The target is acylphosphatase from Bacillota.

Target sequence: MITLQLNVYGFVQGVGFRFFTQRLADSYGDLTGFVKNEMDGSVTIEVRGPKQSVMKFVEDVKRSPAPSGHVDRVSITEIVDEKSYNGFKVIGY

Starting antibody Fv, numbered sequentially along each chain (H: marks heavy, L: light, and unprefixed residues are the target's): VH: EVKLQESGGGLVQPGGSLKLSCATSGFTFSEYWMYWVRQTPEKRLEWVAYISPGGGLTYYPDTVKGRFTISRDNAKNTLYLQMSRLKSEDTAMYYCARNERGAGMAYWGQGTTVTVSS VL: DIVLTQSPSSLSASLGDTITITCHASQNDEVVLSWYQQKPGNIPKLLIYKVSSLQTGVPSRFSGSGSGTGFTLTISSLQPEDIATYYCQQLANEHLTFGGGTKLEIK

Structure prediction before any mutation:
Amino acid sequence: MITLQLNVYGFVQGVGFRFFTQRLADSYGDLTGFVKNEMDGSVTIEVRGPKQSVMKFVEDVKRSPAPSGHVDRVSITEIVDEKSYNGFKVIGY
Amino acid sequence: EVKLQESGGGLVQPGGSLKLSCATSGFTFSEYWMYWVRQTPEKRLEWVAYISPGGGLTYYPDTVKGRFTISRDNAKNTLYLQMSRLKSEDTAMYYCARNERGAGMAYWGQGTTVTVSS
Amino acid sequence: DIVLTQSPSSLSASLGDTITITCHASQNDEVVLSWYQQKPGNIPKLLIYKVSSLQTGVPSRFSGSGSGTGFTLTISSLQPEDIATYYCQQLANEHLTFGGGTKLEIK
Repeated sequence: MITLQLNVYGFVQGVGFRFFTQRLADSYGDLTGFVKNEMDGSVTIEVRGPKQSVMKFVEDVKRSPAPSGHVDRVSITEIVDEKSYNGFKVIGY
Repeated sequence: EVKLQESGGGLVQPGGSLKLSCATSGFTFSEYWMYWVRQTPEKRLEWVAYISPGGGLTYYPDTVKGRFTISRDNAKNTLYLQMSRLKSEDTAMYYCARNERGAGMAYWGQGTTVTVSS
Repeated sequence: DIVLTQSPSSLSASLGDTITITCHASQNDEVVLSWYQQKPGNIPKLLIYKVSSLQTGVPSRFSGSGSGTGFTLTISSLQPEDIATYYCQQLANEHLTFGGGTKLEIK
């Protein structure tokens, strides 16, 4: 089990990005966390699950979870503290 | 140069099945969302399916959900549409299209015709 | 699904005219709206994406505008090659929808 924070940059707001990210995370069946928009136009994702699922999810995010979006860059940080999440959620602004 | 080429259309009886293919070249296929869109004899454009770059997400309108399956083989740069329990209203020209990241569908194939008729 | 209603369904205009085609979305769900042109016998061609962004190679006499539920394609200085059917398209949620089309003819 690992937990990553992704800071996602590109054309990632106003295109259903958070909705499609939640759908992508749910498609794995074993991921929890959240996705939220940031004031600077980027998106933050925290994702927790088995390493293999988390790493595949990261690759899918880089290719944009939203068909109308475009991802230029993803910054990845491992969260070493114990965190738990209830499902994978879309968080407001 | 981006190229998309559909194949596999034809005449089929109601209740029949067909599998369409879309061969692609000139771009990194695995990086793009891909679409099937059909144009009816009345010239209406209708979305049929789209699939995520990794193939893990597929989406369908209610009119074809459960009858059609979109898939992709990223190693062969090919998109597929398996059609089953075909109806006369499925008669159309079927196009594959590449989603432009941050834009609409800028690249379309020439289409393949499916005719569902007794 | 978000229903897109185009108007008019057909339009006849003179060379050099400026015309507008409208597309109304049944709900305001952060619609990403695109416009396509389909000339007789041809495949559809993307003109405008993200409401107002012009696709590469499209003449500047085409423009898009709108917000919320109302969107407009404007064609200024009509040319003979603009004879086509025009479609709007949205993808706000899972379901992608097209408008019914507007057939443009030159008098």

All structures here are computer models, and all binding outcomes are predictions drawn from them, not measurements.

## Design 1

Problem: Would H:L57K/H:R101M change predicted binding relative to the parent, the best design so far?

Solution: Yes, predicted binding is far weaker. In the parent, H:L57 in CDR-H2 rests against L24, and H:R101 in CDR-H3 against H70. The variant cannot be placed reliably on the target. A charge beside greasy L24 may be costly, but neither mutation is tested alone.

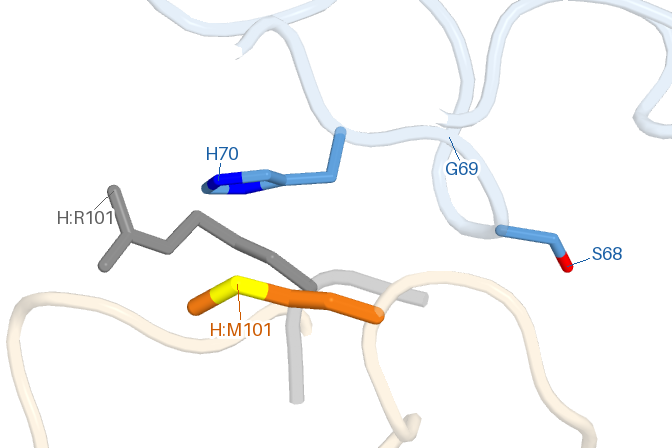
H:R101M near S68, G69 and H70, with the old side chain gray, the new one orange and target residues blue. Each close-up shows one of several predicted models, with close polar atoms joined by dashes; the description keeps to bonds found in a majority of the models.

## Design 2

Problem: Does H:Y35H make a better or a worse predicted binder?

Solution: Neither; it stays comparable. H:Y35 in CDR-H1 only grazes P67. Histidine makes no lasting contact, while H:N99 gains packing against P67, so little seems to be lost. The parent stays.

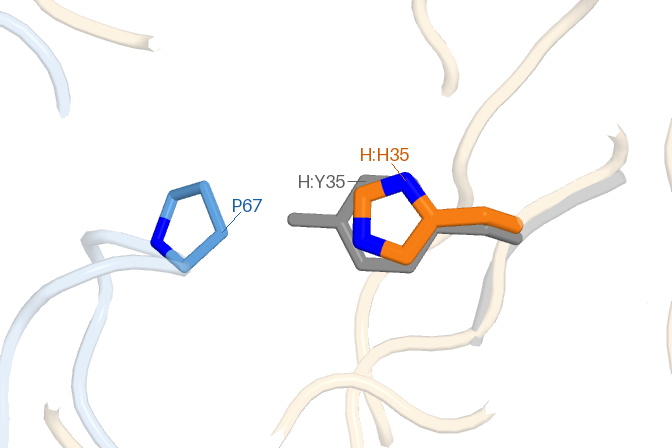
H:Y35H beside P67.

## Design 3

Problem: Does H:N99Y help or harm predicted binding?

Solution: It harms it severely. H:N99 in CDR-H3 hydrogen-bonds to the P67 backbone, and with tyrosine no convincing complex emerges. The large ring probably cannot fit where the short amide reaches the target's main chain.

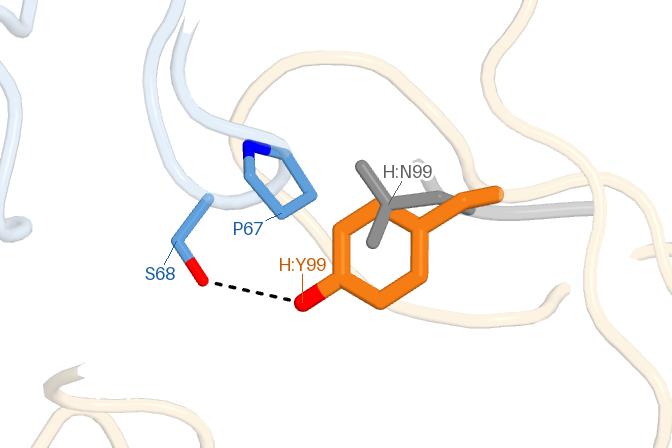
H:N99Y beside P67 and S68.

## Design 4

Problem: How does H:L57Y/L:L91I affect the modelled bound state?

Solution: It is greatly destabilised. The parent's leucines touch L24 (H:L57) and P67 (L:L91, in CDR-L3), but the variant's placement is uncertain. Both replacements are largely hydrophobic, which suggests that shape matters, though either could be responsible.

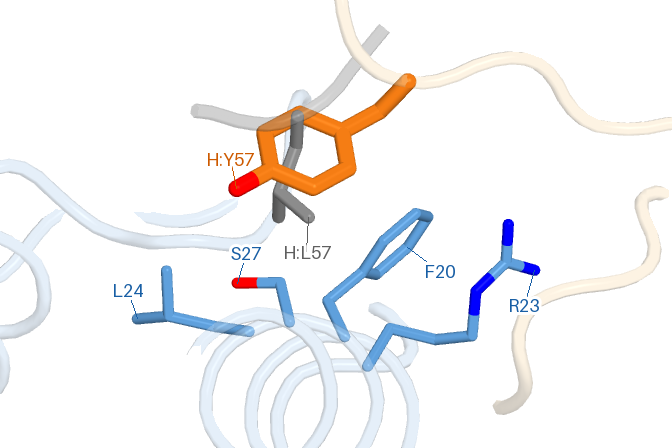
H:L57Y among F20, R23, L24 and S27.

## Design 5

Problem: How is H:G56D predicted to fare against the parent?

Solution: About equally. H:G56 in CDR-H2 just brushes S27. Aspartate forms a salt bridge with K56 but also lies near negatively charged D60, so attraction and repulsion may cancel. The mutation is not kept.

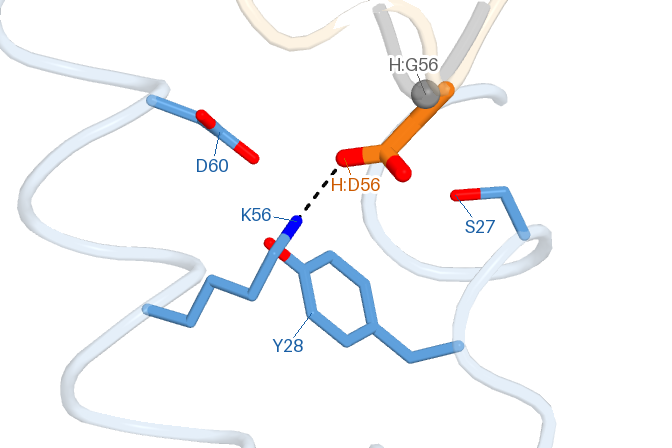
H:G56D near S27, Y28, K56 and D60.

## Design 6

Problem: Would H:E31D/H:Y59D leave predicted binding any different?

Solution: Yes, it is stronger, and this becomes the parent. In CDR-H1, H:D31 skims R63 just as glutamate does. In CDR-H2, H:Y59 lies against F20, whereas aspartate only brushes R23.

H:W33 and H:Y50 now cover F20, and H:Y50 hydrogen-bonds to R23, although its contact with P67 and the L:E94 salt bridge to R23 disappear. This repacking may explain the gain, which cannot be assigned to either mutation alone.

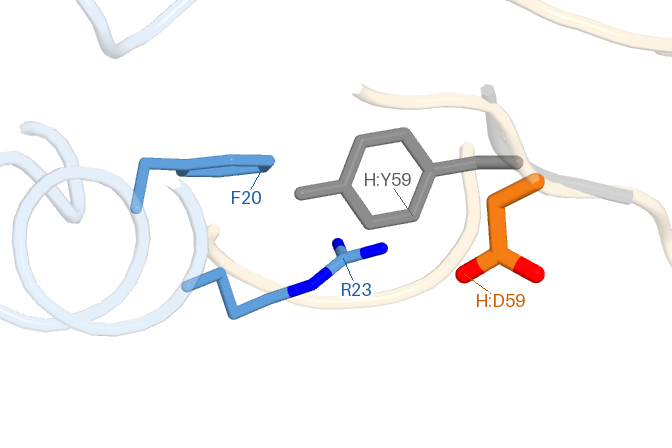
H:Y59D beside F20 and R23.

## Design 7

Problem: Is the L:N93G variant expected to be a better or a worse binder?

Solution: A worse one. L:N93 in CDR-L3 leans on the F19 ring, whereas glycine manages only a glancing touch on F20. L:V32 also loses its contact with S68. Removing the side chain probably uncovers F19 and loosens the loop.

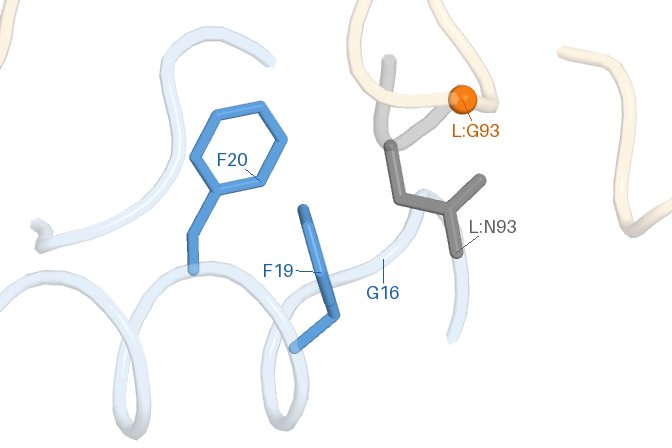
L:N93G near G16, F19 and F20.

## Design 8

Problem: Is L:L91T predicted to help or harm binding?

Solution: It harms it. Threonine trades leucine's packing on P67 for a hydrogen bond to S68, and H:Y35 gains packing and a backbone hydrogen bond at P67. However, the H:W33–F20 and H:N99–P67 packing and the H:Y50–R23 hydrogen bond are lost. The new bonds apparently do not make up for leucine's nonpolar fit.

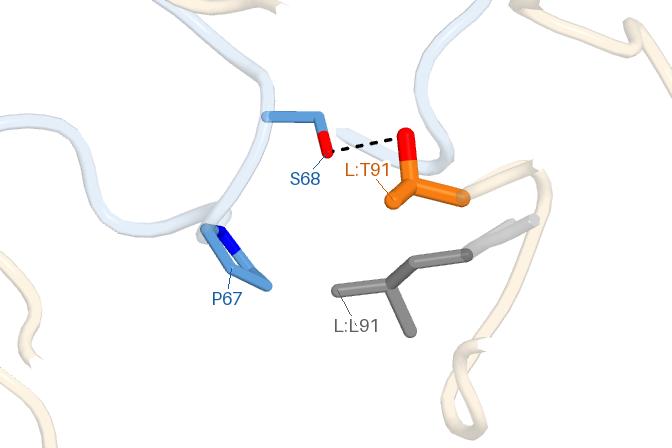
L:L91T beside P67 and S68.

## Design 9

Problem: What is the impact of H:G54R on the modelled bound state?

Solution: It is stabilised, and the mutation is carried forward. H:G54 in CDR-H2 hardly reaches D60 and R63. Arginine lies along E59, D60 and R63 and forms a salt bridge with D60. Its length and positive charge seem well suited to this helix's acidic residues.

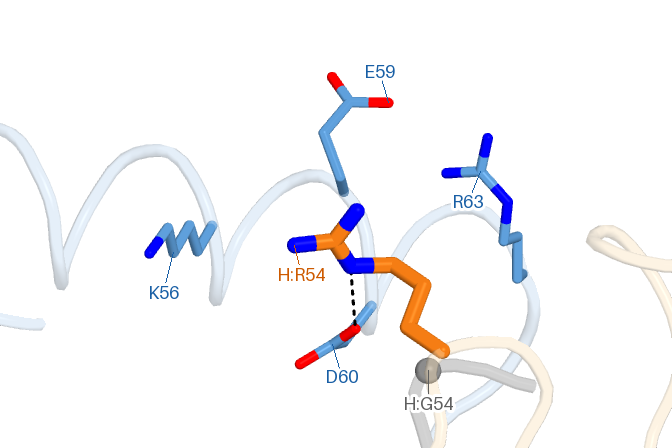
H:G54R near K56, E59, D60 and R63.

## Design 10

Problem: How does H:R101P compare with the parent in the predictions?

Solution: It fares worse. Proline sits against H70 just as arginine does, so the contacts do not explain the drop. Losing the positive charge or constraining the CDR-H3 backbone could be the cause.

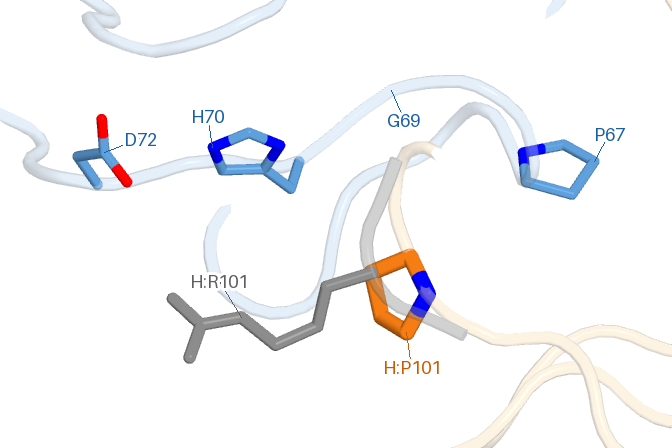
H:R101P near P67, G69, H70 and D72.

## Design 11

Problem: Would H:W33Y/H:N99L alter predicted binding?

Solution: Yes, it is much weaker. H:W33 in CDR-H1 spans F20, P65, A66 and P67 and hydrogen-bonds to the S64 backbone, while H:N99 touches P67 and bonds to its backbone. The variant finds no dependable binding position. Tyrosine is smaller than tryptophan and leucine's side chain cannot hydrogen-bond, so either change could undo the grip on this loop.

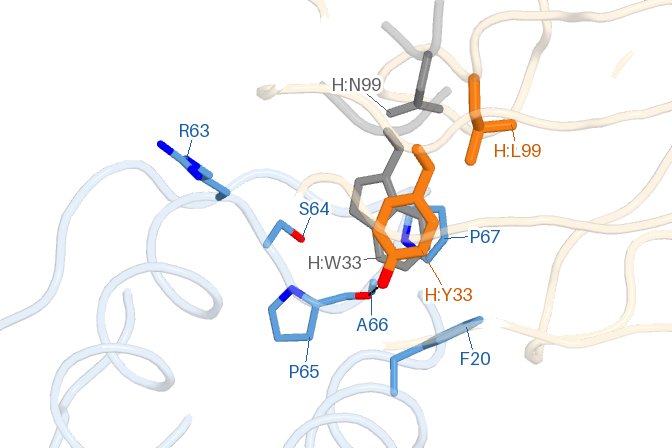
H:W33Y/H:N99L near F20, R63, S64, P65, A66 and P67.

## Design 12

Problem: Does L:S53N give a better or a worse predicted binder?

Solution: Neither; the two are comparable. At this CDR-L2 position, neither serine nor asparagine keeps in touch with the target, so a mild polar swap has little to affect. The parent stays.

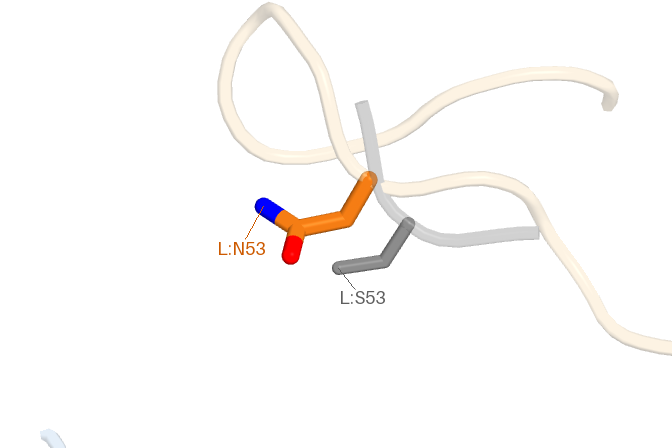
L:S53N, with no target residue close enough to draw.

## Design 13

Problem: Does L:A92F help or harm binding in the model?

Solution: It helps, and joins the parent. L:A92 in CDR-L3 makes only faint contact with V15, G16 and F20. Phenylalanine settles onto G14, V15 and G16. Glycines leave the backbone exposed, plausibly giving a flat ring a good surface to lie on.

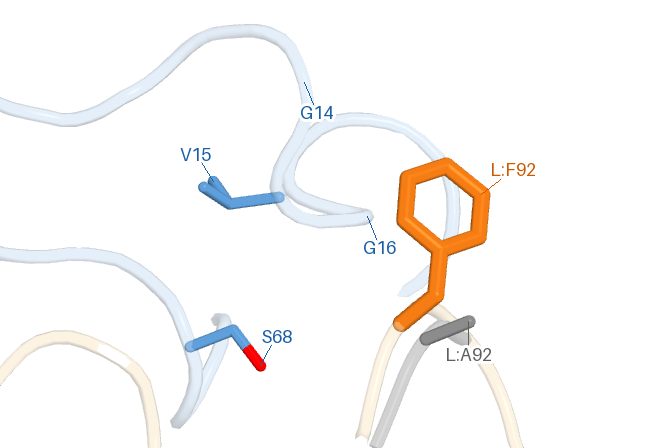
L:A92F near G14, V15, G16 and S68.

## Design 14

Problem: What does H:D59F/H:A103R do to the predicted bound state?

Solution: It stabilises it, and both mutations are kept. H:D59, which by now forms a salt bridge with R23, gives way to a ring against F20. In CDR-H3, H:A103 touches S68 and shares a backbone hydrogen bond with P67, whereas arginine holds no persistent contact.

Salt bridges form from L:E30 to R18 and from L:E94 to R23, while the H:W33–F20, H:Y50–R23 and H:N99–P67 contacts gained earlier fade, the last being packing only. Aromatic cover for F20 with R23 still paired may be the advantage, but the mutations are not tested separately.

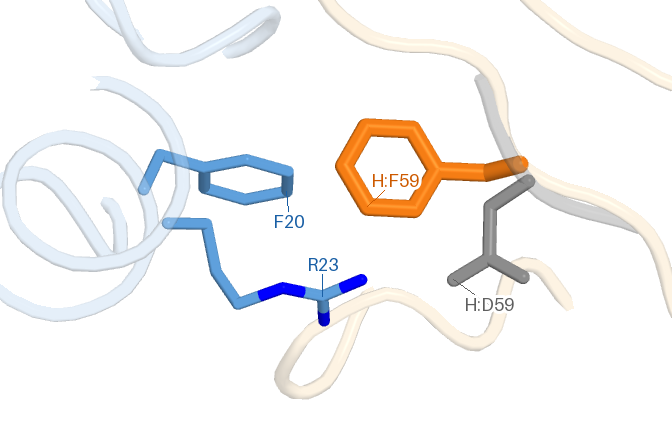
H:D59F beside F20 and R23.

## Design 15

Problem: How is L:V32I expected to fare against the target?

Solution: About as well as the parent, which stays. Both branched side chains meet V15 and S68 from CDR-L1. L:L91 gains contact with P67, while the H:Y50–F20 packing and L:E30–R18 salt bridge drop out. The extra carbon seems to bring no net benefit.

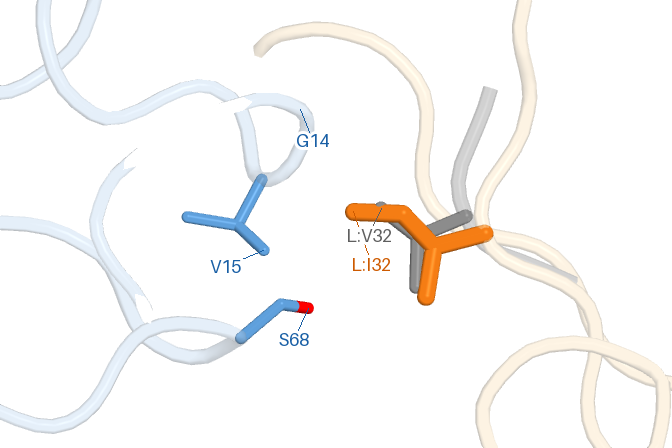
L:V32I near G14, V15 and S68.

## Design 16

Problem: Would H:R101K make any difference to predicted binding?

Solution: Essentially none, so arginine stays. Lysine keeps the H70 contact, and added packing of H:W33 on F20 and L:L91 on P67 brings no clear gain. Taken with the proline result, this suggests that a long, flexible, positive side chain suits the position.

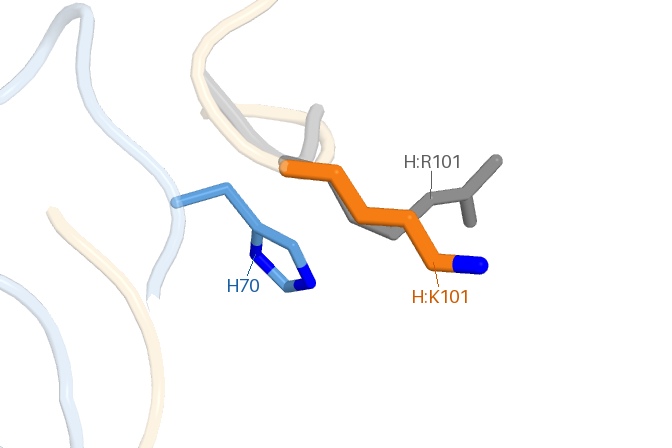
H:R101K beside H70.

## Design 17

Problem: Does H:G102V turn the parent into a better or a worse predicted binder?

Solution: A far worse one. H:G102 in CDR-H3 lightly touches P67, S68 and G69, while valine presses against F11 and G69. H:W33 and H:N99 gain packing on F20 and P67, and H:R54 gains a hydrogen bond to Y28 but lets go of E59 and R63. These contacts do not readily explain so large a drop. The loop may need glycine's small size or backbone freedom.

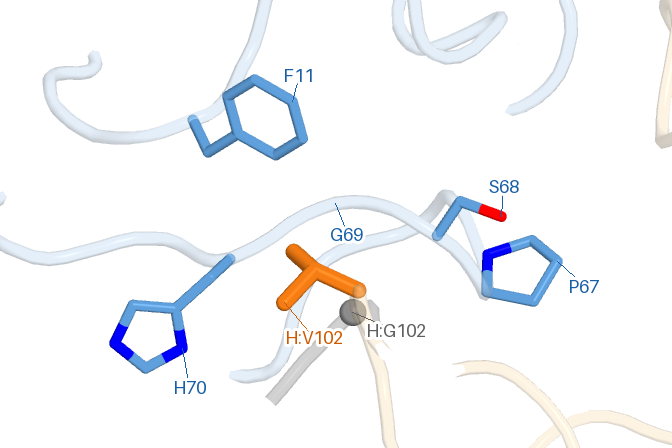
H:G102V near F11, P67, S68, G69 and H70.

## The overall best design

Design 14 is the best, with a confidently modelled interface and far better predicted binding than the start. Its net mutations are H:E31D/H:G54R/H:Y59F/H:A103R/L:A92F.

Final sequence: VH: EVKLQESGGGLVQPGGSLKLSCATSGFTFSDYWMYWVRQTPEKRLEWVAYISPRGGLTFYPDTVKGRFTISRDNAKNTLYLQMSRLKSEDTAMYYCARNERGRGMAYWGQGTTVTVSS VL: DIVLTQSPSSLSASLGDTITITCHASQNDEVVLSWYQQKPGNIPKLLIYKVSSLQTGVPSRFSGSGSGTGFTLTISSLQPEDIATYYCQQLFNEHLTFGGGTKLEIK

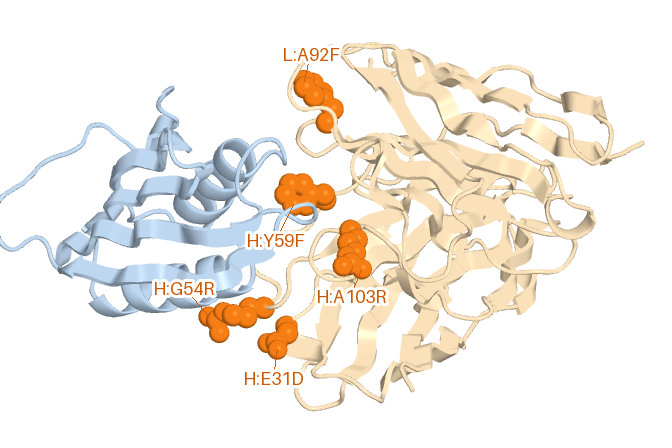
The final complex, with the target pale blue, the binder pale orange and side chains that differ from the start as orange spheres.

## What the target wants

The predictions favor a close fit to the S64–G69 loop. H:W33 supplies a broad ring and a hydrogen bond to the S64 backbone, and H:N99 a short amide for the P67 backbone. Beside them, glycine is preferred at H:102, and arginine or lysine at H:101 against H70.

On the helix carrying F19 to L24, they favor nonpolar cover: aromatic H:Y50 and H:F59 with L:L91 on F20, H:L57 on R23 and L24, and a side chain at L:93 for F19. Near V15, valine or isoleucine serves at L:32. Phenylalanine beats alanine at L:92, although its packing is not among the final model's main contacts.

Opposite charges complete the modelled interface, pairing H:R54 with D60, H:D31 with R63, L:E30 with R18 and L:E94 with R23. Only H:R54 is introduced on its own.

The predictions argue against bulk at H:99 or H:102, proline at H:101, glycine at L:93 and threonine at L:91. Replacing H:W33 or H:L57 also looks risky, though both are changed only alongside other mutations. A salt bridge next to a like charge, as at H:56, offers no expected gain.